The target is an ArsR family transcriptional regulator from Epsilonproteobacteria.

Target sequence: MDINKKVLLLAIYKKEPQEALLDVITMLEGSHLFTRKEGKKLLKELKEEDLINAAGLTVKGMVLAKNIEEEFKL

Starting nanobody, numbered sequentially along the chain: EVQLVESGGGLVQPGRSLTLSCAASGFTGSALAMGWYRQAPGKQRELVAAITFNGIYYADSVKGRFTISRDNAKNSIYLQMNSLRPEDTALYYCAALSDERGRLVLYWGQGTQVTVSS

Predicted starting complex, target first:
Amino acid sequence: MDINKKVLLLAIYKKEPQEALLDVITMLEGSHLFTRKEGKKLLKELKEEDLINAAGLTVKGMVLAKNIEEEFKL
Amino acid sequence: EVQLVESGGGLVQPGRSLTLSCAASGFTGSALAMGWYRQAPGKQRELVAAITFNGIYYADSVKGRFTISRDNAKNSIYLQMNSLRPEDTALYYCAALSDERGRLVLYWGQGTQVTVSS
């Protein structure tokens, strides 16, 4: 999995409950991680992999996000 | 206050090598990830290489030529750039991803210029 995609999934995991998925894309675009187009493409990939859905993170998505968080701890 | 300070950029001929350094300070804990991104004039900032606790990542365009490394004792990362090409010309930024009270924060340095030209 691409590092920017891991960062996106982790950001979704850590978002406030009231924040939309596109708000997370806007935050990461504003932080220069990727363009809005790249962010939307990564979001589509996460949906295709059953890591997110209309309600937010799936069970599979939560497990993977937690593993990424532990992988990243420097 | 978190600070990232890049060094090692310069003007070099094609085929030559450079080593970039990034010293990090001011973290209250360890960063989640660190890496190098670059931005050429008129282009978007793009990933070059990243390092996490258990992983190293490279852009396809630099695999086999660039090597990222980390010195935990000095809280620093490095980018060894070999076989440099004119298309590697860019402003190279150090980046660090931090978890601050449950929120992700992305920090950037000011950048160091690499110019590859005859």

Every structure here, and every gain, loss or tie in binding, was estimated by computation rather than measured.

The first round made the change L104R in CDR3, and predicted affinity was far lower than for the starting design. L104 had rested against the target's L10, A11 and K14, a stretch of helix where two nonpolar side chains and the aliphatic stem of a lysine suit a leucine. With arginine, the nanobody could not be placed reliably on the target. A likely cause is that a positive charge was brought onto a greasy patch beside the target's own K14. The starting design remained the running best.

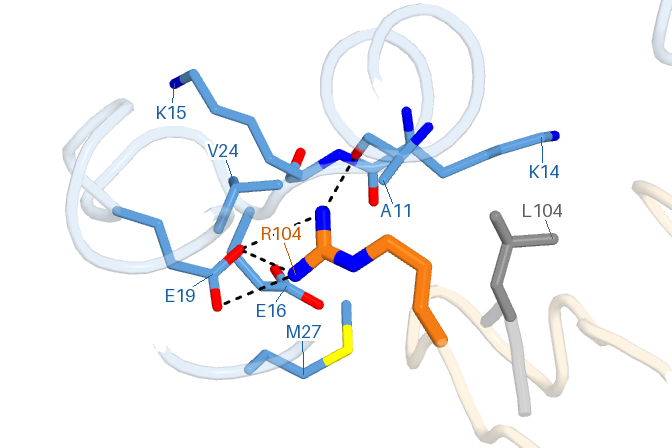
L104R near the target's A11, K14, E19 and M27, with the old side chain in gray, the new one in orange and target residues in blue. In every panel, a dashed line is a polar contact in that particular model; the description keeps to bonds found in a majority of the models.

Round two tried T52S in CDR2, which underperformed badly in silico and was dropped. The threonine had lain against the target's F72, whereas the serine variant gave no trustworthy model of the complex. Serine keeps the hydroxyl but lacks the methyl group, which suggests that this small piece of nonpolar bulk, or the restraint of a branched side chain, mattered next to the ring.

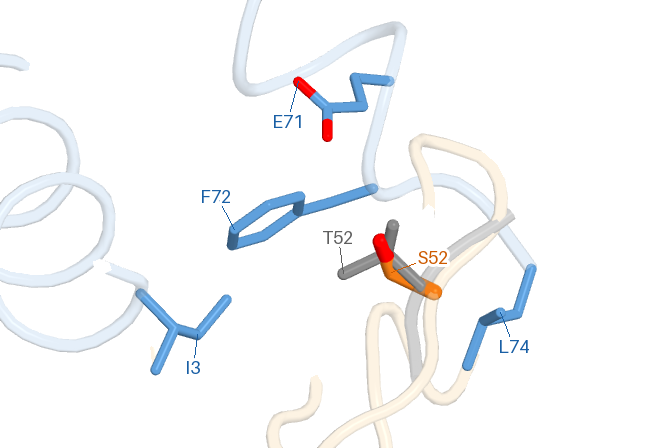
T52S, with the variant laid onto the earlier design's pose, beside the target's I3, E71, F72 and L74.

T52D, in round three, was predicted to diminish binding sharply. Again no dependable pose emerged to compare with the threonine's contact on F72. Aspartate is a poor partner for an aromatic face, and its charge would presumably have sat close to the target's E71. Threonine stayed.

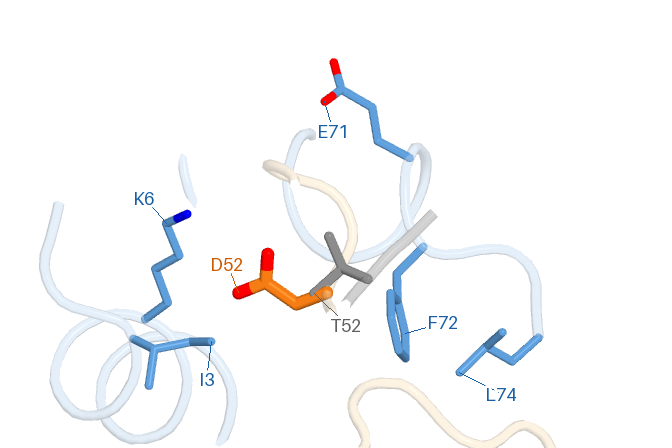
T52D with the target's I3, K6, E71, F72 and L74.

Round four changed the next CDR2 residue, F53K, and the variant outperformed the starting design in silico. F53 had made a main-chain hydrogen bond with the backbone of the target's E71 while leaning on K73 and L74. The lysine kept that bond and the K73 contact, gave up L74, and added a hydrogen bond to the backbone of the target's E70. The end of a helix tends to leave carbonyl oxygens exposed, so a flexible, positively charged donor may suit this spot better than a ring. F53K entered the running best.

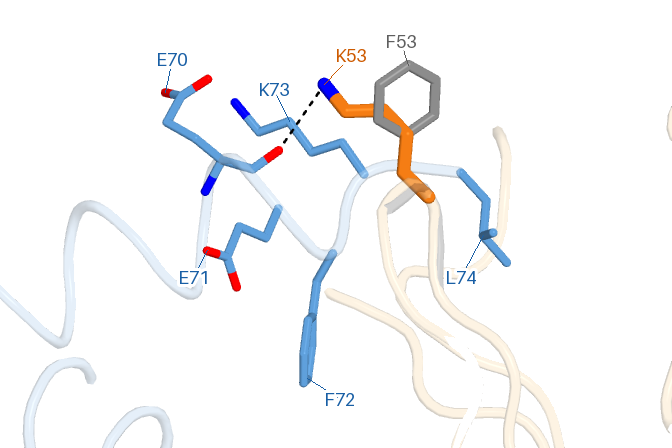
F53K alongside target residues E70 through L74.

In round five, N54K raised predicted affinity and was carried forward with F53K. Asparagine and lysine did the same things at this CDR2 position, each touching the target's E71 and sharing a backbone hydrogen bond with it. Over in CDR3, the binder's R103 regained the salt bridge to the target's E19 that it had made in the starting design. An extra positive charge near a glutamate is plausible enough, but the local contacts did not explain the gain.

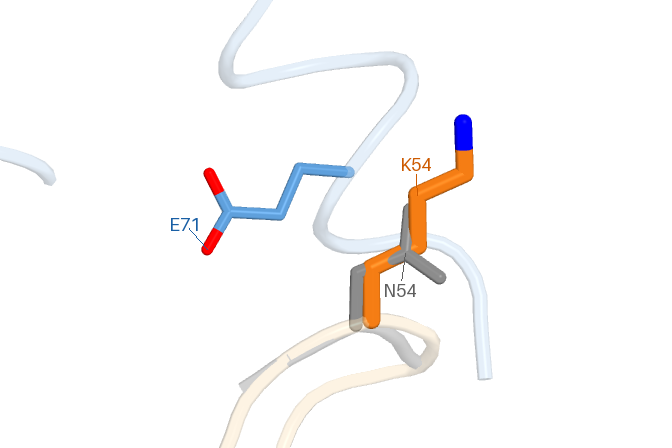
N54K next to the target's E71.

Round six introduced R103W in CDR3, and the design fell far below the running best in silico. The arginine's salt bridge with the target's E19 was gone, and the tryptophan only grazed E16. Two backbone hydrogen bonds also disappeared, from the binder's A31 to the target's L74 and from the binder's K53 to E71, although K53 picked up a contact with L74. This charged target loop seems to offer little to a large aromatic group, and losing the anchor there may have loosened the other loops. R103 was retained.

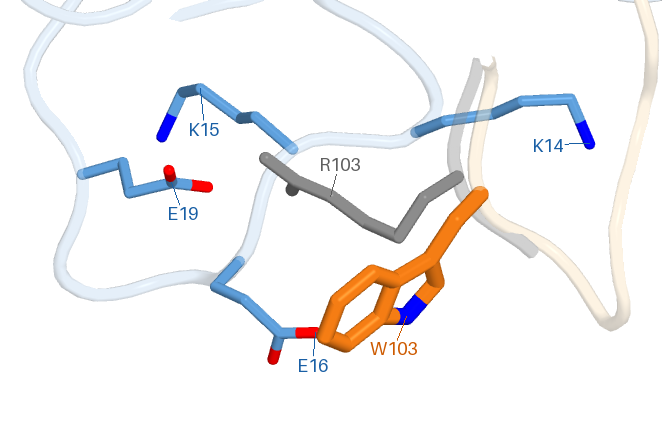
R103W beside the target's K14, K15, E16 and E19.

With K54G, in round seven, predicted affinity was essentially unchanged, and the running best kept its lysine. Glycine preserved the backbone hydrogen bond with the target's E71 but no longer packed against that residue. Elsewhere the binder's T52 gained a hydrogen bond to E71, and its L32 lost touch with the target's K73. Position 54 therefore appears to work mainly through its backbone. The earlier gain from N54K may have owed more to removing asparagine than to adding a charge.

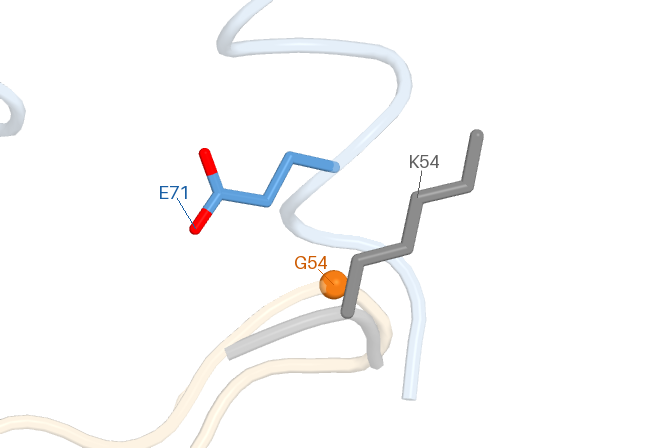
K54G and the target's E71.

Round eight took up CDR1 with L32V, a change predicted to diminish binding greatly. Valine still reached the target's F72 and K73, as leucine had, and the differences lay elsewhere. The binder lost A31's backbone bond to L74 and R103's salt bridge to E19, while gaining a contact from A33 to F72 and a hydrogen bond from T52 to E71. One reading is that the shorter side chain could keep its partners only if the nanobody shifted, at the expense of better interactions. The change was not kept.

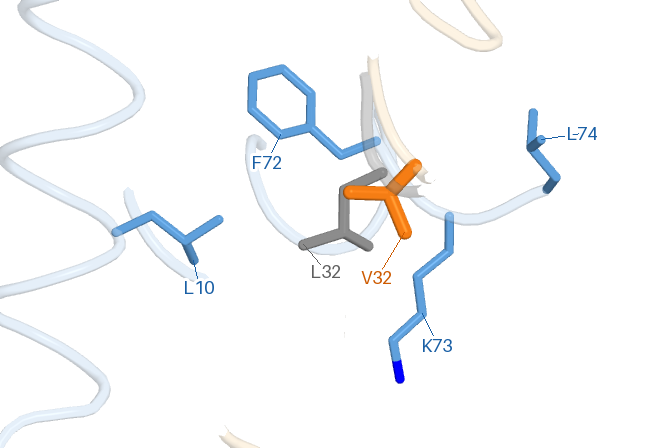
L32V among the target's L10, F72, K73 and L74.

L104Y followed in round nine and underperformed the running best by a wide margin in silico. The tyrosine kept the leucine's contacts with the target's L10 and K14, lost A11, and reached across to touch and hydrogen bond with E69. The binder's D99 lost its salt bridge with K14, though it also escaped the like charge of E69, and A31 lost its backbone bond to L74. New contacts from the binder's A33 to F72 and K53 to L74 did not make up the difference. Taken with L104R, this suggests a site that prefers a compact aliphatic side chain to a longer, more polar one, and leucine stayed.

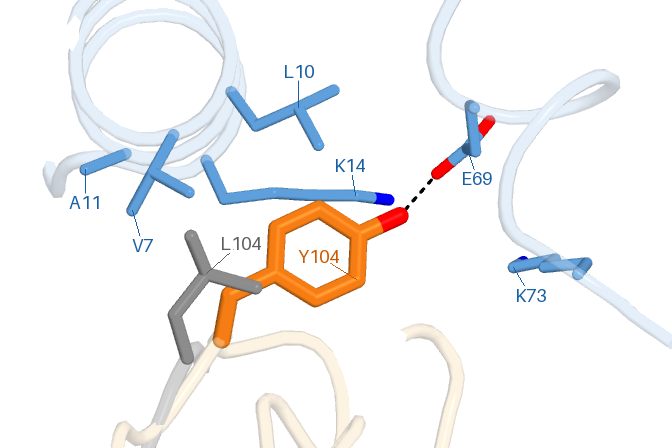
L104Y with the target's V7, L10, A11, K14, E69 and K73.

Round ten tested R103P, and predicted affinity was lower. Proline settled against the target's E16 but could not replace the salt bridge to E19. As with tryptophan, the binder's A31 and K53 lost their backbone bonds to L74 and E71 while K53 came to touch L74. The binder's L47 also left the target's I3. Two very different replacements had now given up the same ion pair and both fared worse, which points to the arginine's charge and reach as the useful features. The running best was unchanged.

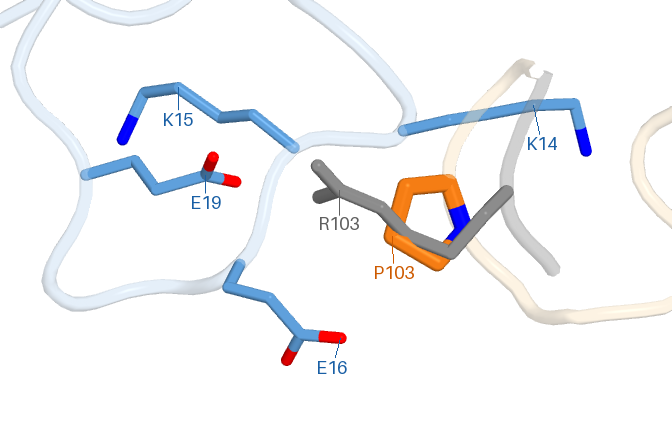
R103P near the target's K14, K15, E16 and E19.

The change in round eleven, S30T in CDR1, was predicted to boost binding. Serine had just brushed the target's L74, and threonine made similarly light contact with K73. Around it, the binder's A31 now packed against L74, and K53 added a backbone hydrogen bond with the target's F72. Because the side chain itself touched so little, the benefit was probably indirect, perhaps from the branched threonine steadying CDR1 against the target's C-terminal tail. S30T joined F53K and N54K in the running best.

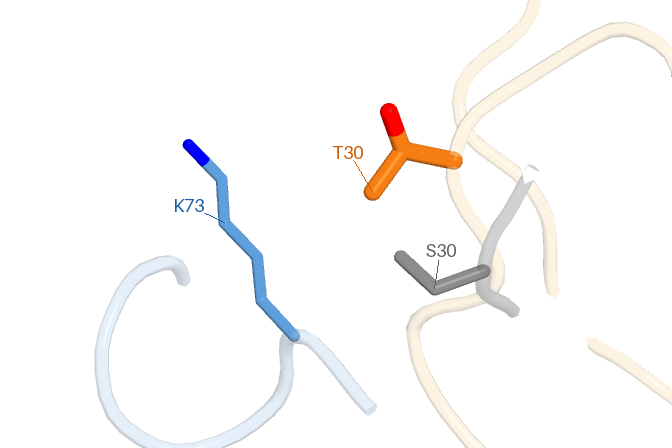
S30T, with the old binder laid onto the new pose, beside the target's K73.

Round twelve made Y57F in CDR2, which underperformed in silico and was set aside. Both rings lay against the target's I3, but only tyrosine could hydrogen bond to K6 and E71. The binder's K53 recovered a hydrogen bond to the backbone of E70, without offsetting the loss. As the two residues differ only by a hydroxyl, the polar contacts of that group are the most likely explanation.

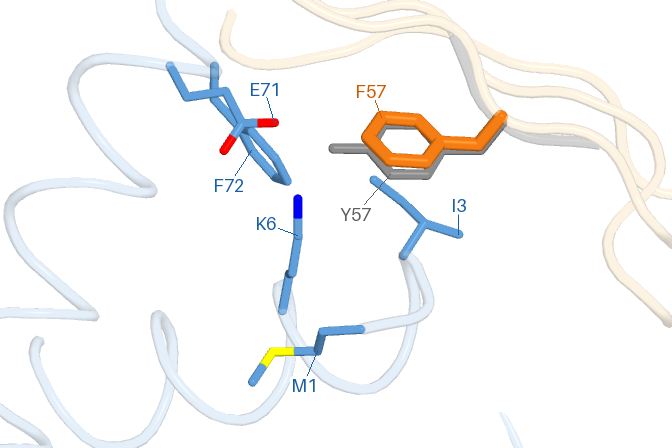
Y57F with the target's M1, I3, K6, E71 and F72.

Predicted affinity went down with L32Y in round thirteen. The tyrosine held on to the leucine's partners, the target's F72 and K73, and extended to L10, K14 and E69, hydrogen bonding to the latter two. Meanwhile the binder's K53 lost its backbone bond with F72 and gained a contact with L74. The extra contacts would not have led one to expect a loss. Possibly the cost of stripping water from charged groups, together with the disturbed backbone pairing, outweighed them. L32 was retained.

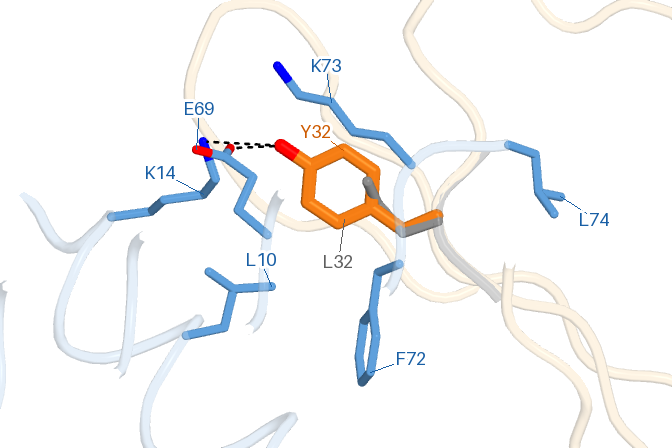
L32Y among the target's L10, K14, E69, F72, K73 and L74.

Round fourteen applied T52D to a running best that now carried three changes, and predicted affinity dropped steeply. Where threonine had sat against the target's F72, aspartate once more left the complex without a reliable pose. The neighbouring lysines at binder positions 53 and 54 evidently did not make an acid tolerable here, and the change was discarded.

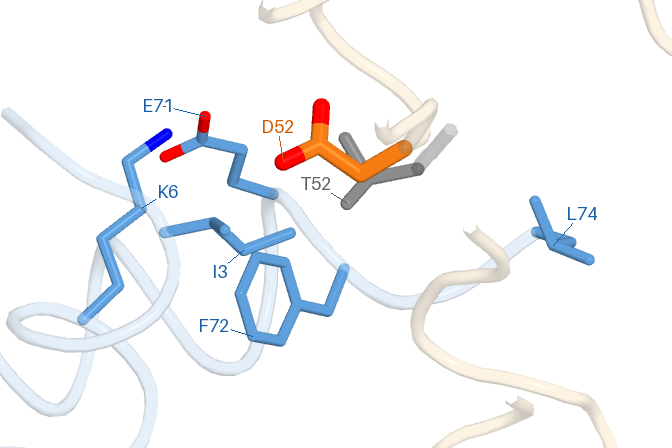
T52D beside the target's I3, K6, E71, F72 and L74.

In round fifteen, L32V was made with T30 in place and heavily underperformed the running best in silico. Valine kept the target's F72 but exchanged K73 for L74. The binder's A31 lost both its packing and its backbone bond with L74, K53 lost its backbone bond with E71, and D99 came into contact with L74, all of which suggests a displaced target tail. Each replacement of L32 had cost at least one backbone bond to this end of the target, so leucine seems to be the size that keeps the chains in register. It stayed.

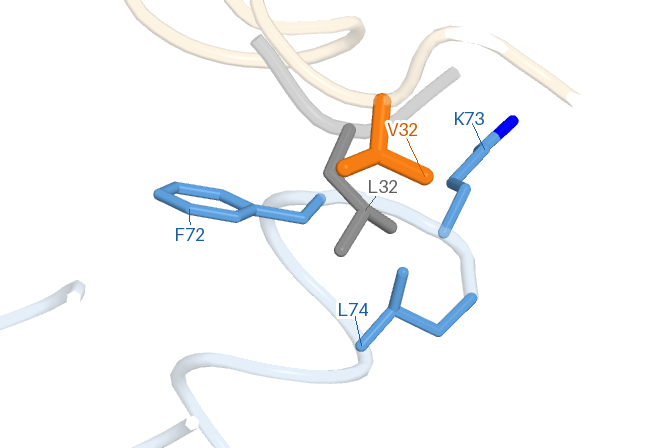
L32V with the target's F72, K73 and L74.

Round sixteen brought L106A in CDR3, which was predicted to boost binding and became part of the running best. Leucine had touched the target's S31 and L33, while alanine reached only L33. In the binder's framework, Y37 lost its hydrogen bond to N4 and its contact with L33, and L47 came away from I3. Contacts were only lost, so they do not account for the improvement. A smaller side chain may have let the nanobody sit with less strain, but that is conjecture.

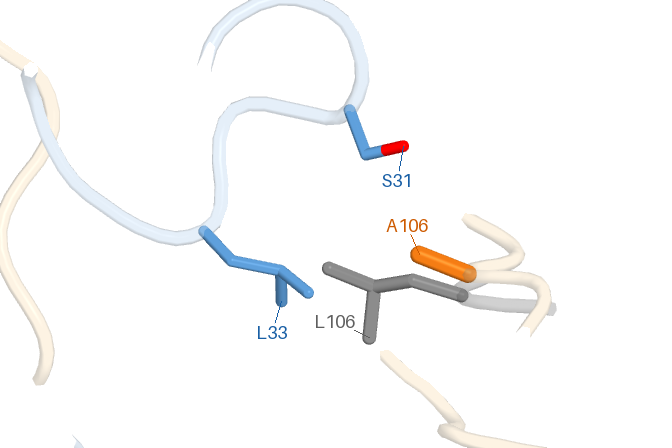
L106A next to the target's S31 and L33.

The best design overall thus carried S30T, F53K, N54K and L106A. Its interface was modelled with confidence, and its predicted affinity was far higher than that of the starting design.

Final sequence: EVQLVESGGGLVQPGRSLTLSCAASGFTGTALAMGWYRQAPGKQRELVAAITKKGIYYADSVKGRFTISRDNAKNSIYLQMNSLRPEDTALYYCAALSDERGRLVAYWGQGTQVTVSS

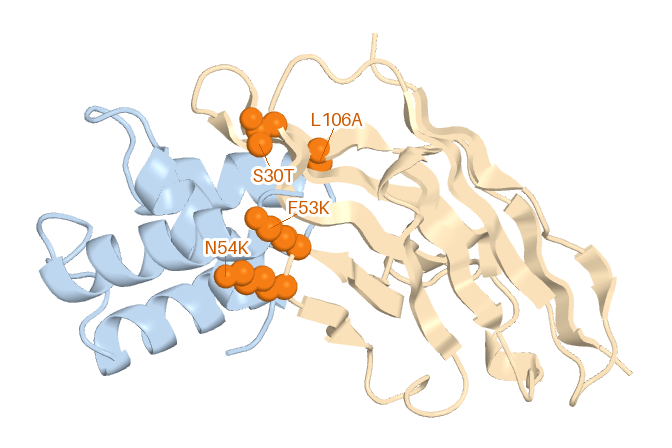
The whole final complex, with the target in pale blue, the binder in pale orange and the side chains that differ from the start as orange spheres.

Taken together, the predictions favored a binder that paired its backbone with the target's C-terminal residues, through A31 to L74, K53 to E71 and F72, and K54 to E71. Around the target's F72 they preferred closely fitting side chains: leucine at binder position 32 over the shorter valine or larger tyrosine, and threonine at 52 over serine or aspartate. Threonine did better than serine at 30, and lysine better than phenylalanine at 53, while 54 accepted lysine and glycine about equally. Position 57 was best served by tyrosine, with its ring on the target's I3 and its hydroxyl available to K6.

In CDR3, the predictions favored leucine at 104 against the target's L10, A11 and K14, arginine at 103 to pair with E19, and a small alanine at 106 beside L33. The binder's L97, D99 and W108 also met the target, at V7, K14 and S31 respectively, but were never varied. The changes to avoid, on these models, were a charged or aromatic residue at 104, loss of the arginine at 103, and new side-chain contacts that came at the cost of the backbone hydrogen bonds to the target's tail.